# Substitutions at the interface between a nanobody and a SnoaL-like protein

The target was a bacterial SnoaL-like domain-containing protein, and the binder was a nanobody (VHH).

Target sequence: MIIDEVADRFFAAIESGDTDALLALYAPDAVIWHNEDGTEQTVEQNLRVLRWLTRTVADLEYRDVRRIVHDGGFVQQHLLTGTLPDGEDLAIPAGLFVDVADDHIVRINEYVDSAHLRPLLTTRRTNR

Starting nanobody: QVQLVESGGGLVQPGGSLRLSCAASGFTSYLGNMNWVRQPPGKGLEWVSGIAVIEDITVYADSVEGRFTIIRDNDKKMVYLQMTSLKTEDTAVYYCAKDDLPGFTEDVDEFDHEGQGTQVTVSS

Folding the sequences together gives this model.
Amino acid sequence: MIIDEVADRFFAAIESGDTDALLALYAPDAVIWHNEDGTEQTVEQNLRVLRWLTRTVADLEYRDVRRIVHDGGFVQQHLLTGTLPDGEDLAIPAGLFVDVADDHIVRINEYVDSAHLRPLLTTRRTNR
Amino acid sequence: QVQLVESGGGLVQPGGSLRLSCAASGFTSYLGNMNWVRQPPGKGLEWVSGIAVIEDITVYADSVEGRFTIIRDNDKKMVYLQMTSLKTEDTAVYYCAKDDLPGFTEDVDEFDHEGQGTQVTVSS
């Protein structure tokens, strides 16, 4: 599998909420870091976040994708969009540095402006 | 190990007030929310309220909004649930729980590290 295909499968799995596909794409000891929180997530912790996101935000879509593949992984800019439960639009520009080994993601460093995350922080997913 | 210790439950008449406490220790992440959930007699767990760990953001289930207040004291590593205007349907075992989510959820399956719980009984 080429690195570009790993990337395509990863973001498509997030858009579709396919947590089994996401688990298969992560190395078991992969680390996910966001500049905002200063801590590193395990795969299990990250999958809980992504599952919450996909269940909470309607029509999740990675737009304006610009990706550069290199020998150890890829770098990507994108705009993550969707609709929040209150009807407001989500729009998060992000930059990612992703390490890939043996067709698995081993590390993600994600950079976002926290101001764009604010609508998520005030969002509640209802259990219906 | 994450440890959550609830206290402050008791027997109270309808219209009464009670304050629950949750002592929280052993967390390695400062993301997410602290939550109160409850289990009414013969029913499953249901979400009551949440407070973000690092922000002054609080949310409440519709059934308790206006009557309950969630409060965080970071210095003491405590979370409280101030309950007022209690009703018989508030009778339950109350638990505090942490999540590591970027926003709030009512889905109790998403919560980690539930404590032993504290019984609240509202009866005339």

Residues are numbered sequentially along each chain, not by an antibody scheme. The site on the target comprised two helical stretches, Gln45 to Trp52 and Ser114 to Thr122, a strand-and-loop region around Asp37, and the C-terminal tail from Thr123 onward.

All structures and effects on binding were computed rather than measured, reflecting how a structure prediction model judged each interface. Each round was compared with the baseline, the best design up to that point.

## CDR3 against the target's tail and Trp52 helix

In round 1, p.Phe104Ile, in the nanobody's third complementarity-determining region (CDR3), underperformed the baseline in silico. The Phe104 backbone had hydrogen-bonded to target Trp52, Thr123 and Arg125, and the residue lay against target Arg124. The variant could not be placed reliably, so which of these contacts mattered was unclear.

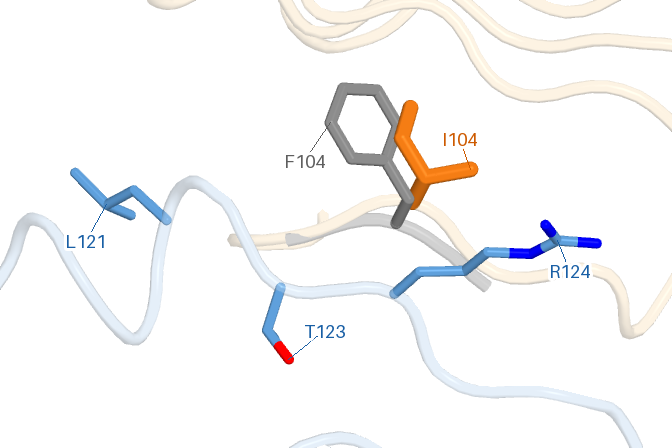
The p.Phe104Ile substitution, with the old side chain in gray, the new one in orange, and target Leu121, Thr123 and Arg124 in blue. Each close-up shows one of several predicted models, with close polar atoms joined by dashes; the text follows the consensus of the predictions, so the two can differ.

Round 2 tested p.Asp107Leu, which performed about as well as the baseline and was not kept. A salt bridge to target Arg125 gave way to packing against Arg125 and Asn127, while binder Ser29 and Tyr30 gained hydrogen bonds to target Asp37. The charge pair was apparently either dispensable or compensated.

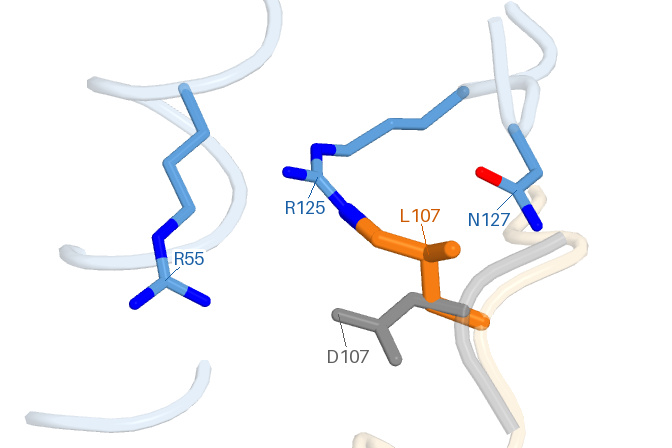
The p.Asp107Leu substitution beside target Arg55, Arg125 and Asn127.

With p.Asp112Asn, round 3 left predicted binding essentially unchanged, and the baseline stood. The neutral amide lost the salt bridge to target Arg48 and found no lasting partner, suggesting that this bridge contributed little.

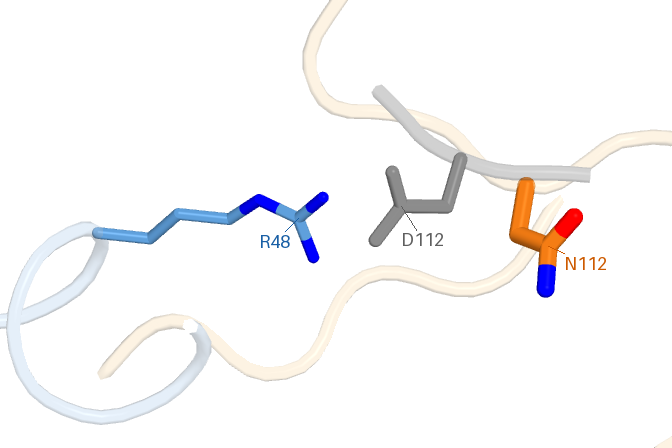
The p.Asp112Asn substitution beside target Arg48.

Round 4 introduced p.Pro102Ala, which underperformed by a wide margin in silico. Proline had rested against target Val49 and Trp52, and with alanine no dependable binding mode emerged. The loss of the ring's packing, or of its restraint on the backbone, may have been responsible.

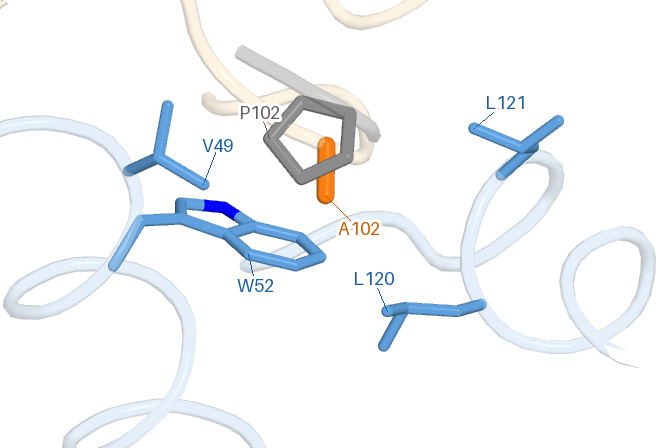
The p.Pro102Ala substitution with target Val49, Trp52, Leu120 and Leu121.

In round 5, p.Phe104Met underperformed computationally. The complex became uncertain, leaving no firm evidence for the backbone bonds to the target's tail. A flexible hydrophobic chain apparently could not stand in for the aromatic ring, just as branched isoleucine could not.

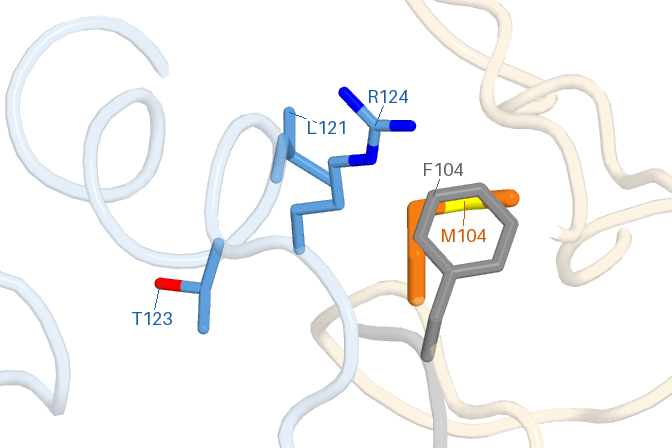
The p.Phe104Met substitution with target Leu121, Thr123 and Arg124.

Round 6 combined p.Phe104Leu, p.Glu106Asp and p.Asp112Ser, and the variant underperformed in silico. Alongside the Phe104 contacts, binder Glu106 had formed a salt bridge with target Arg124 and a backbone hydrogen bond with Arg125, while binder Asp112 had paired with target Arg48. No trustworthy arrangement replaced these, and the loss could not be assigned to one substitution.

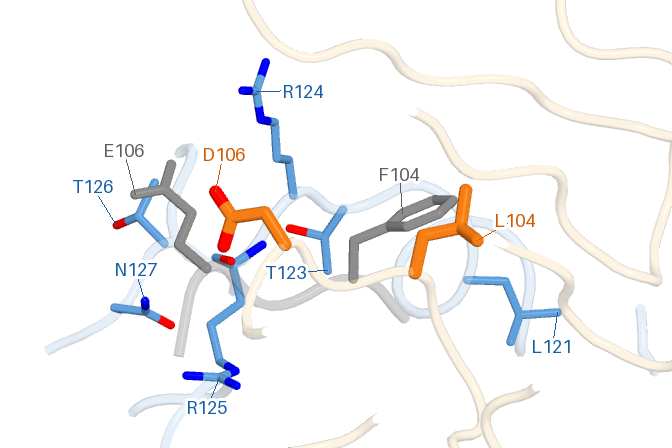
The p.Phe104Leu and p.Glu106Asp substitutions with target Leu121 and Thr123 to Asn127.

Tested alone in round 7, p.Phe104Leu severely underperformed the baseline in silico. It too had no settled position on the target, and its larger deficit hinted that the accompanying substitutions in round 6 had softened the loss. Three nonaromatic replacements had now fallen short, suggesting that the shape of phenylalanine helped to align the binder's backbone with the tail.

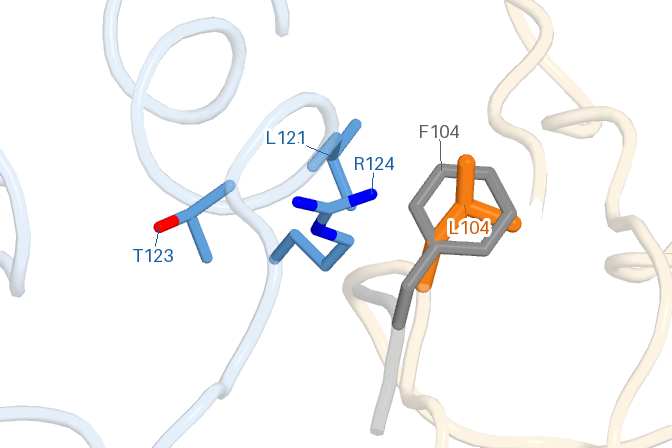
The p.Phe104Leu substitution with target Leu121, Thr123 and Arg124.

Round 8 introduced p.Pro102Gly, which outperformed the starting design in silico and became the baseline. Packing against target Val49 and Trp52 was replaced by backbone hydrogen bonds to Trp52 and Arg125, and the nanobody shifted. Binder Tyr30 gained contacts with target His34 and Asp37, whereas binder Leu31 left Asp37, and binder Trp47 and Tyr60 left target Arg124. Since alanine had fared poorly, smaller size alone was an unlikely explanation. Glycine may instead have allowed a backbone conformation unfavorable to both other residues.

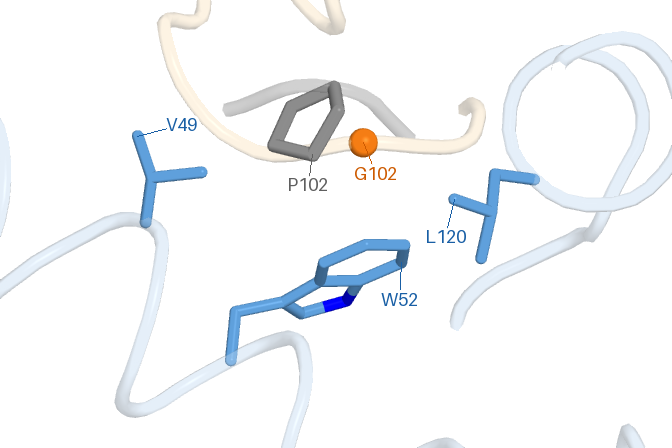
The p.Pro102Gly substitution with target Val49, Trp52 and Leu120.

In round 9, p.Leu101Gly greatly underperformed this new baseline in silico. Leucine had nestled against target Arg48, Trp52 and Arg125, and without its side chain the docking was unresolved. It probably supplied useful nonpolar contact with the indole ring and the aliphatic stems of the arginines.

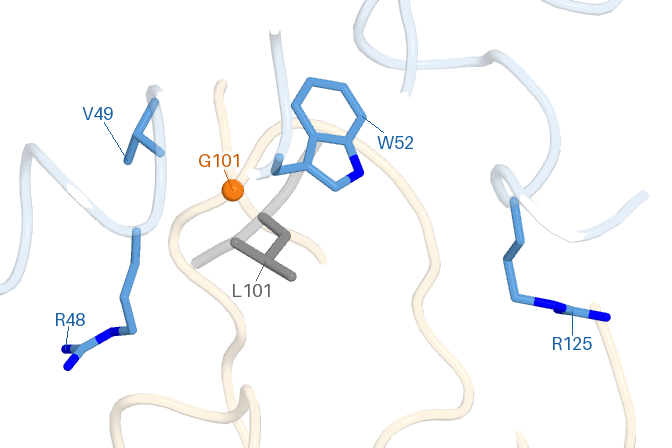
The p.Leu101Gly substitution with target Arg48, Val49, Trp52 and Arg125.

Round 10 brought together p.Asp100Met, p.Phe104Tyr and p.Glu106Gln, which underperformed heavily in the prediction. Binder Asp100 and Glu106 had formed salt bridges with target Arg48 and Arg124, respectively, and binder Phe104 had paired with the tail's backbone. No credible complex was obtained. Because two charges disappeared at the same time, the round did not establish whether tyrosine alone would be tolerated.

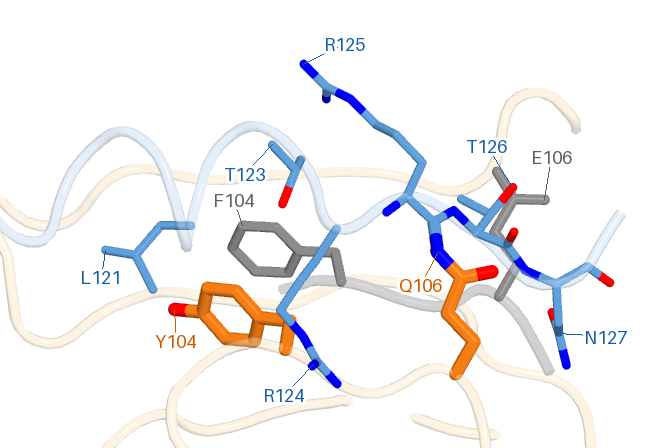
The p.Phe104Tyr and p.Glu106Gln substitutions with target Leu121 and Thr123 to Asn127.

## The surfaces around target Asp37 and Arg48

Round 11 combined p.Tyr30Ser, p.Ile54Ser and p.Glu110Leu, and the design greatly underperformed in silico. Tyr30 in CDR1 had covered target His34, Glu36, Asp37 and Leu117, and Ile54 in CDR2 had met target Glu36, Ser114 and Leu121. Binder Glu110 had only grazed the tail. The variant's placement was uncertain, plausibly because two packing side chains had shrunk to serine, although no substitution was isolated.

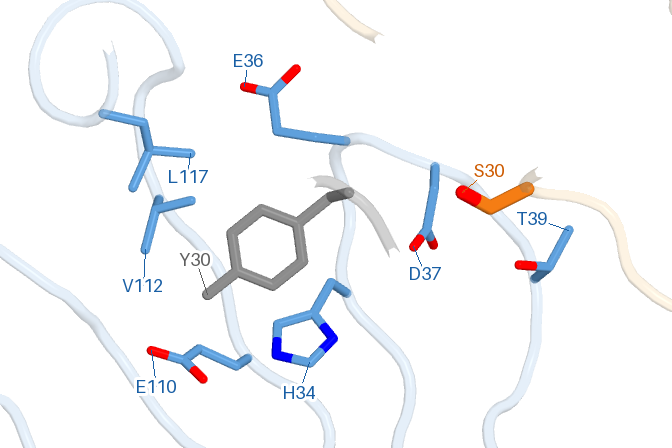
The p.Tyr30Ser substitution, superimposed on the earlier design's pose, with target residues including His34, Glu36, Asp37 and Leu117.

In round 12, p.Asp100Glu outperformed the baseline computationally and was carried forward. Aspartate had formed a salt bridge with target Arg48, whereas the longer glutamate merely brushed Arg48 and Val49. A backbone hydrogen bond to target Arg125 also passed from binder Gly103 to Leu101. These contacts did not readily explain the gain.

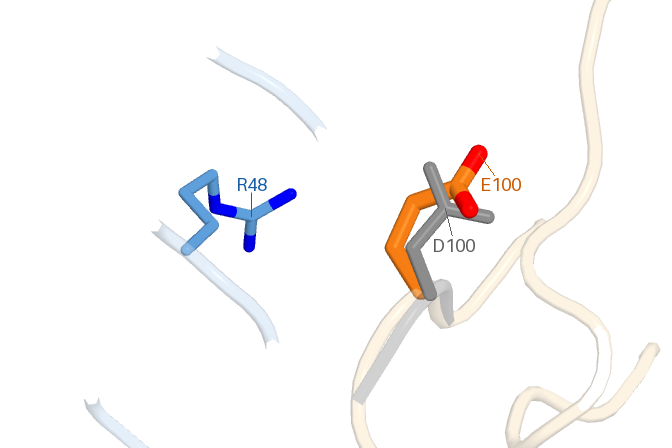
The p.Asp100Glu substitution beside target Arg48.

Round 13 joined p.Asn33Ser, p.Val53Arg and p.Ile57Val in a design that outperformed in silico and became the baseline. Binder Val53 had lacked a stable partner, but arginine reached target Asp37 to form a salt bridge. Binder Val57 retained the packing against target Leu121 and Thr122 but not Arg118, which binder Glu55 now lay against. Binder position 33 made no persistent contact before or after, and the backbone bonds from binder Tyr30 to target Asp37 and from binder Leu101 to target Arg125 were lost. The new charge pair was a plausible contributor, but the gain could be credited only to the set.

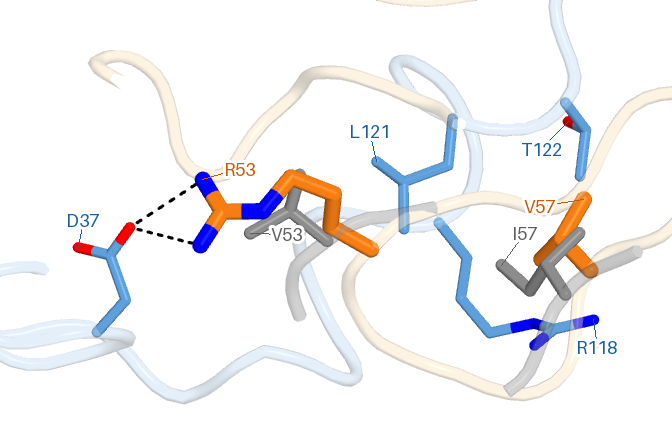
The p.Val53Arg and p.Ile57Val substitutions with target Asp37, Arg118, Leu121 and Thr122.

## The helical faces around target Arg118 and Trp52

In round 14, p.Glu55Phe underperformed the baseline by a large computed margin. Glutamate had hydrogen-bonded to target Ser114 and formed a salt bridge with Arg118, besides packing against both and Leu121. Phenylalanine touched the same residues and Ala115 but could make neither polar interaction, and binder Val57 lost contact with target Leu121. Added nonpolar surface seemed a poor exchange for matched charge and hydrogen bonding.

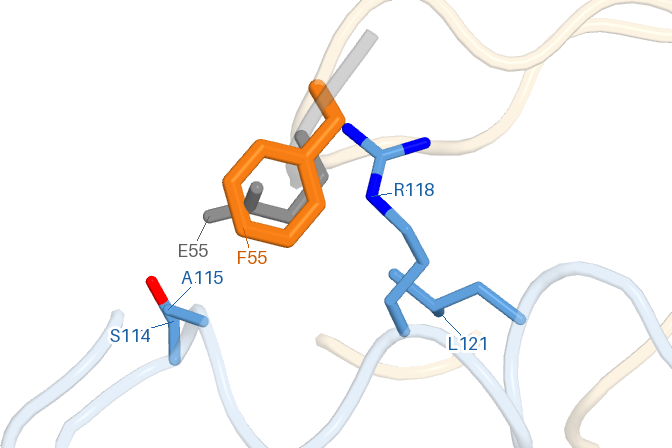
The p.Glu55Phe substitution with target Ser114, Ala115, Arg118 and Leu121.

Round 15 tested p.Leu101Trp, which underperformed sharply in silico. Where leucine had fitted against target Arg48, Trp52 and Arg125, tryptophan made only glancing contact with Arg48, Val49 and Trp52, and binder Leu31 lost its packing against target Leu117. Together with the glycine result, this suggested a space suited to a medium-sized side chain.

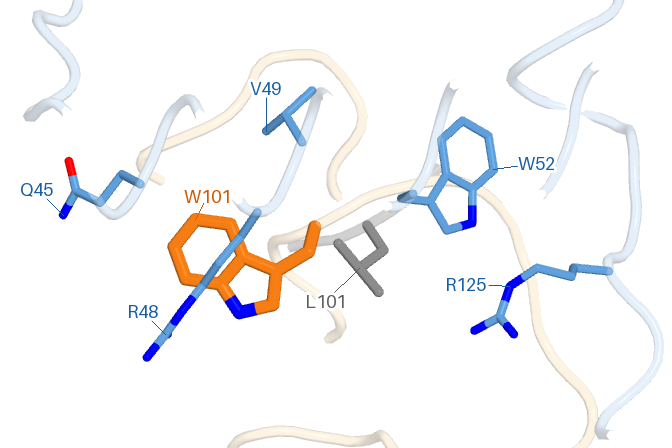
The p.Leu101Trp substitution with target Gln45, Arg48, Val49, Trp52 and Arg125.

## The interface as a whole

The best design was that of round 13, carrying p.Asn33Ser, p.Val53Arg, p.Ile57Val, p.Asp100Glu and p.Pro102Gly. It far outperformed the starting nanobody in silico, and its interface was predicted with confidence.

Final nanobody: QVQLVESGGGLVQPGGSLRLSCAASGFTSYLGSMNWVRQPPGKGLEWVSGIARIEDVTVYADSVEGRFTIIRDNDKKMVYLQMTSLKTEDTAVYYCAKDELGGFTEDVDEFDHEGQGTQVTVSS

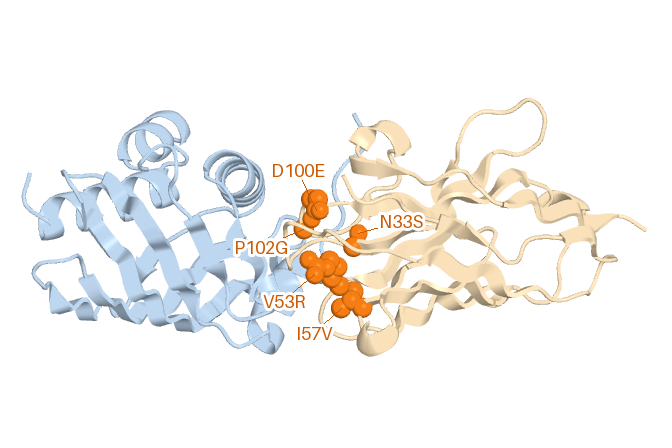
The final complex, with the target in pale blue, the binder in pale orange, and side chains that differ from the start as orange spheres.

Against this target, the predictions favored a CDR3 whose backbone paired with the tail at Thr123 and Arg125. Within that loop they preferred a medium-sized hydrophobic leucine at 101, glycine at 102, phenylalanine at 104, and glutamate over aspartate at 100. In CDR2 they favored an acidic residue at 55, facing target Ser114 and Arg118. Binder Arg53 opposite target Asp37, and the packing of binder Tyr30 and Ile54, were supported only by combined substitutions.

Not every salt bridge mattered equally, since those of binder Asp107 and Asp112 could each be removed from the starting design at little predicted cost. The changes the predictions argued against were nonaromatic hydrophobic residues at binder position 104, alanine at 102, much smaller or larger side chains at 101, and an aromatic ring in place of the carboxylate at 55.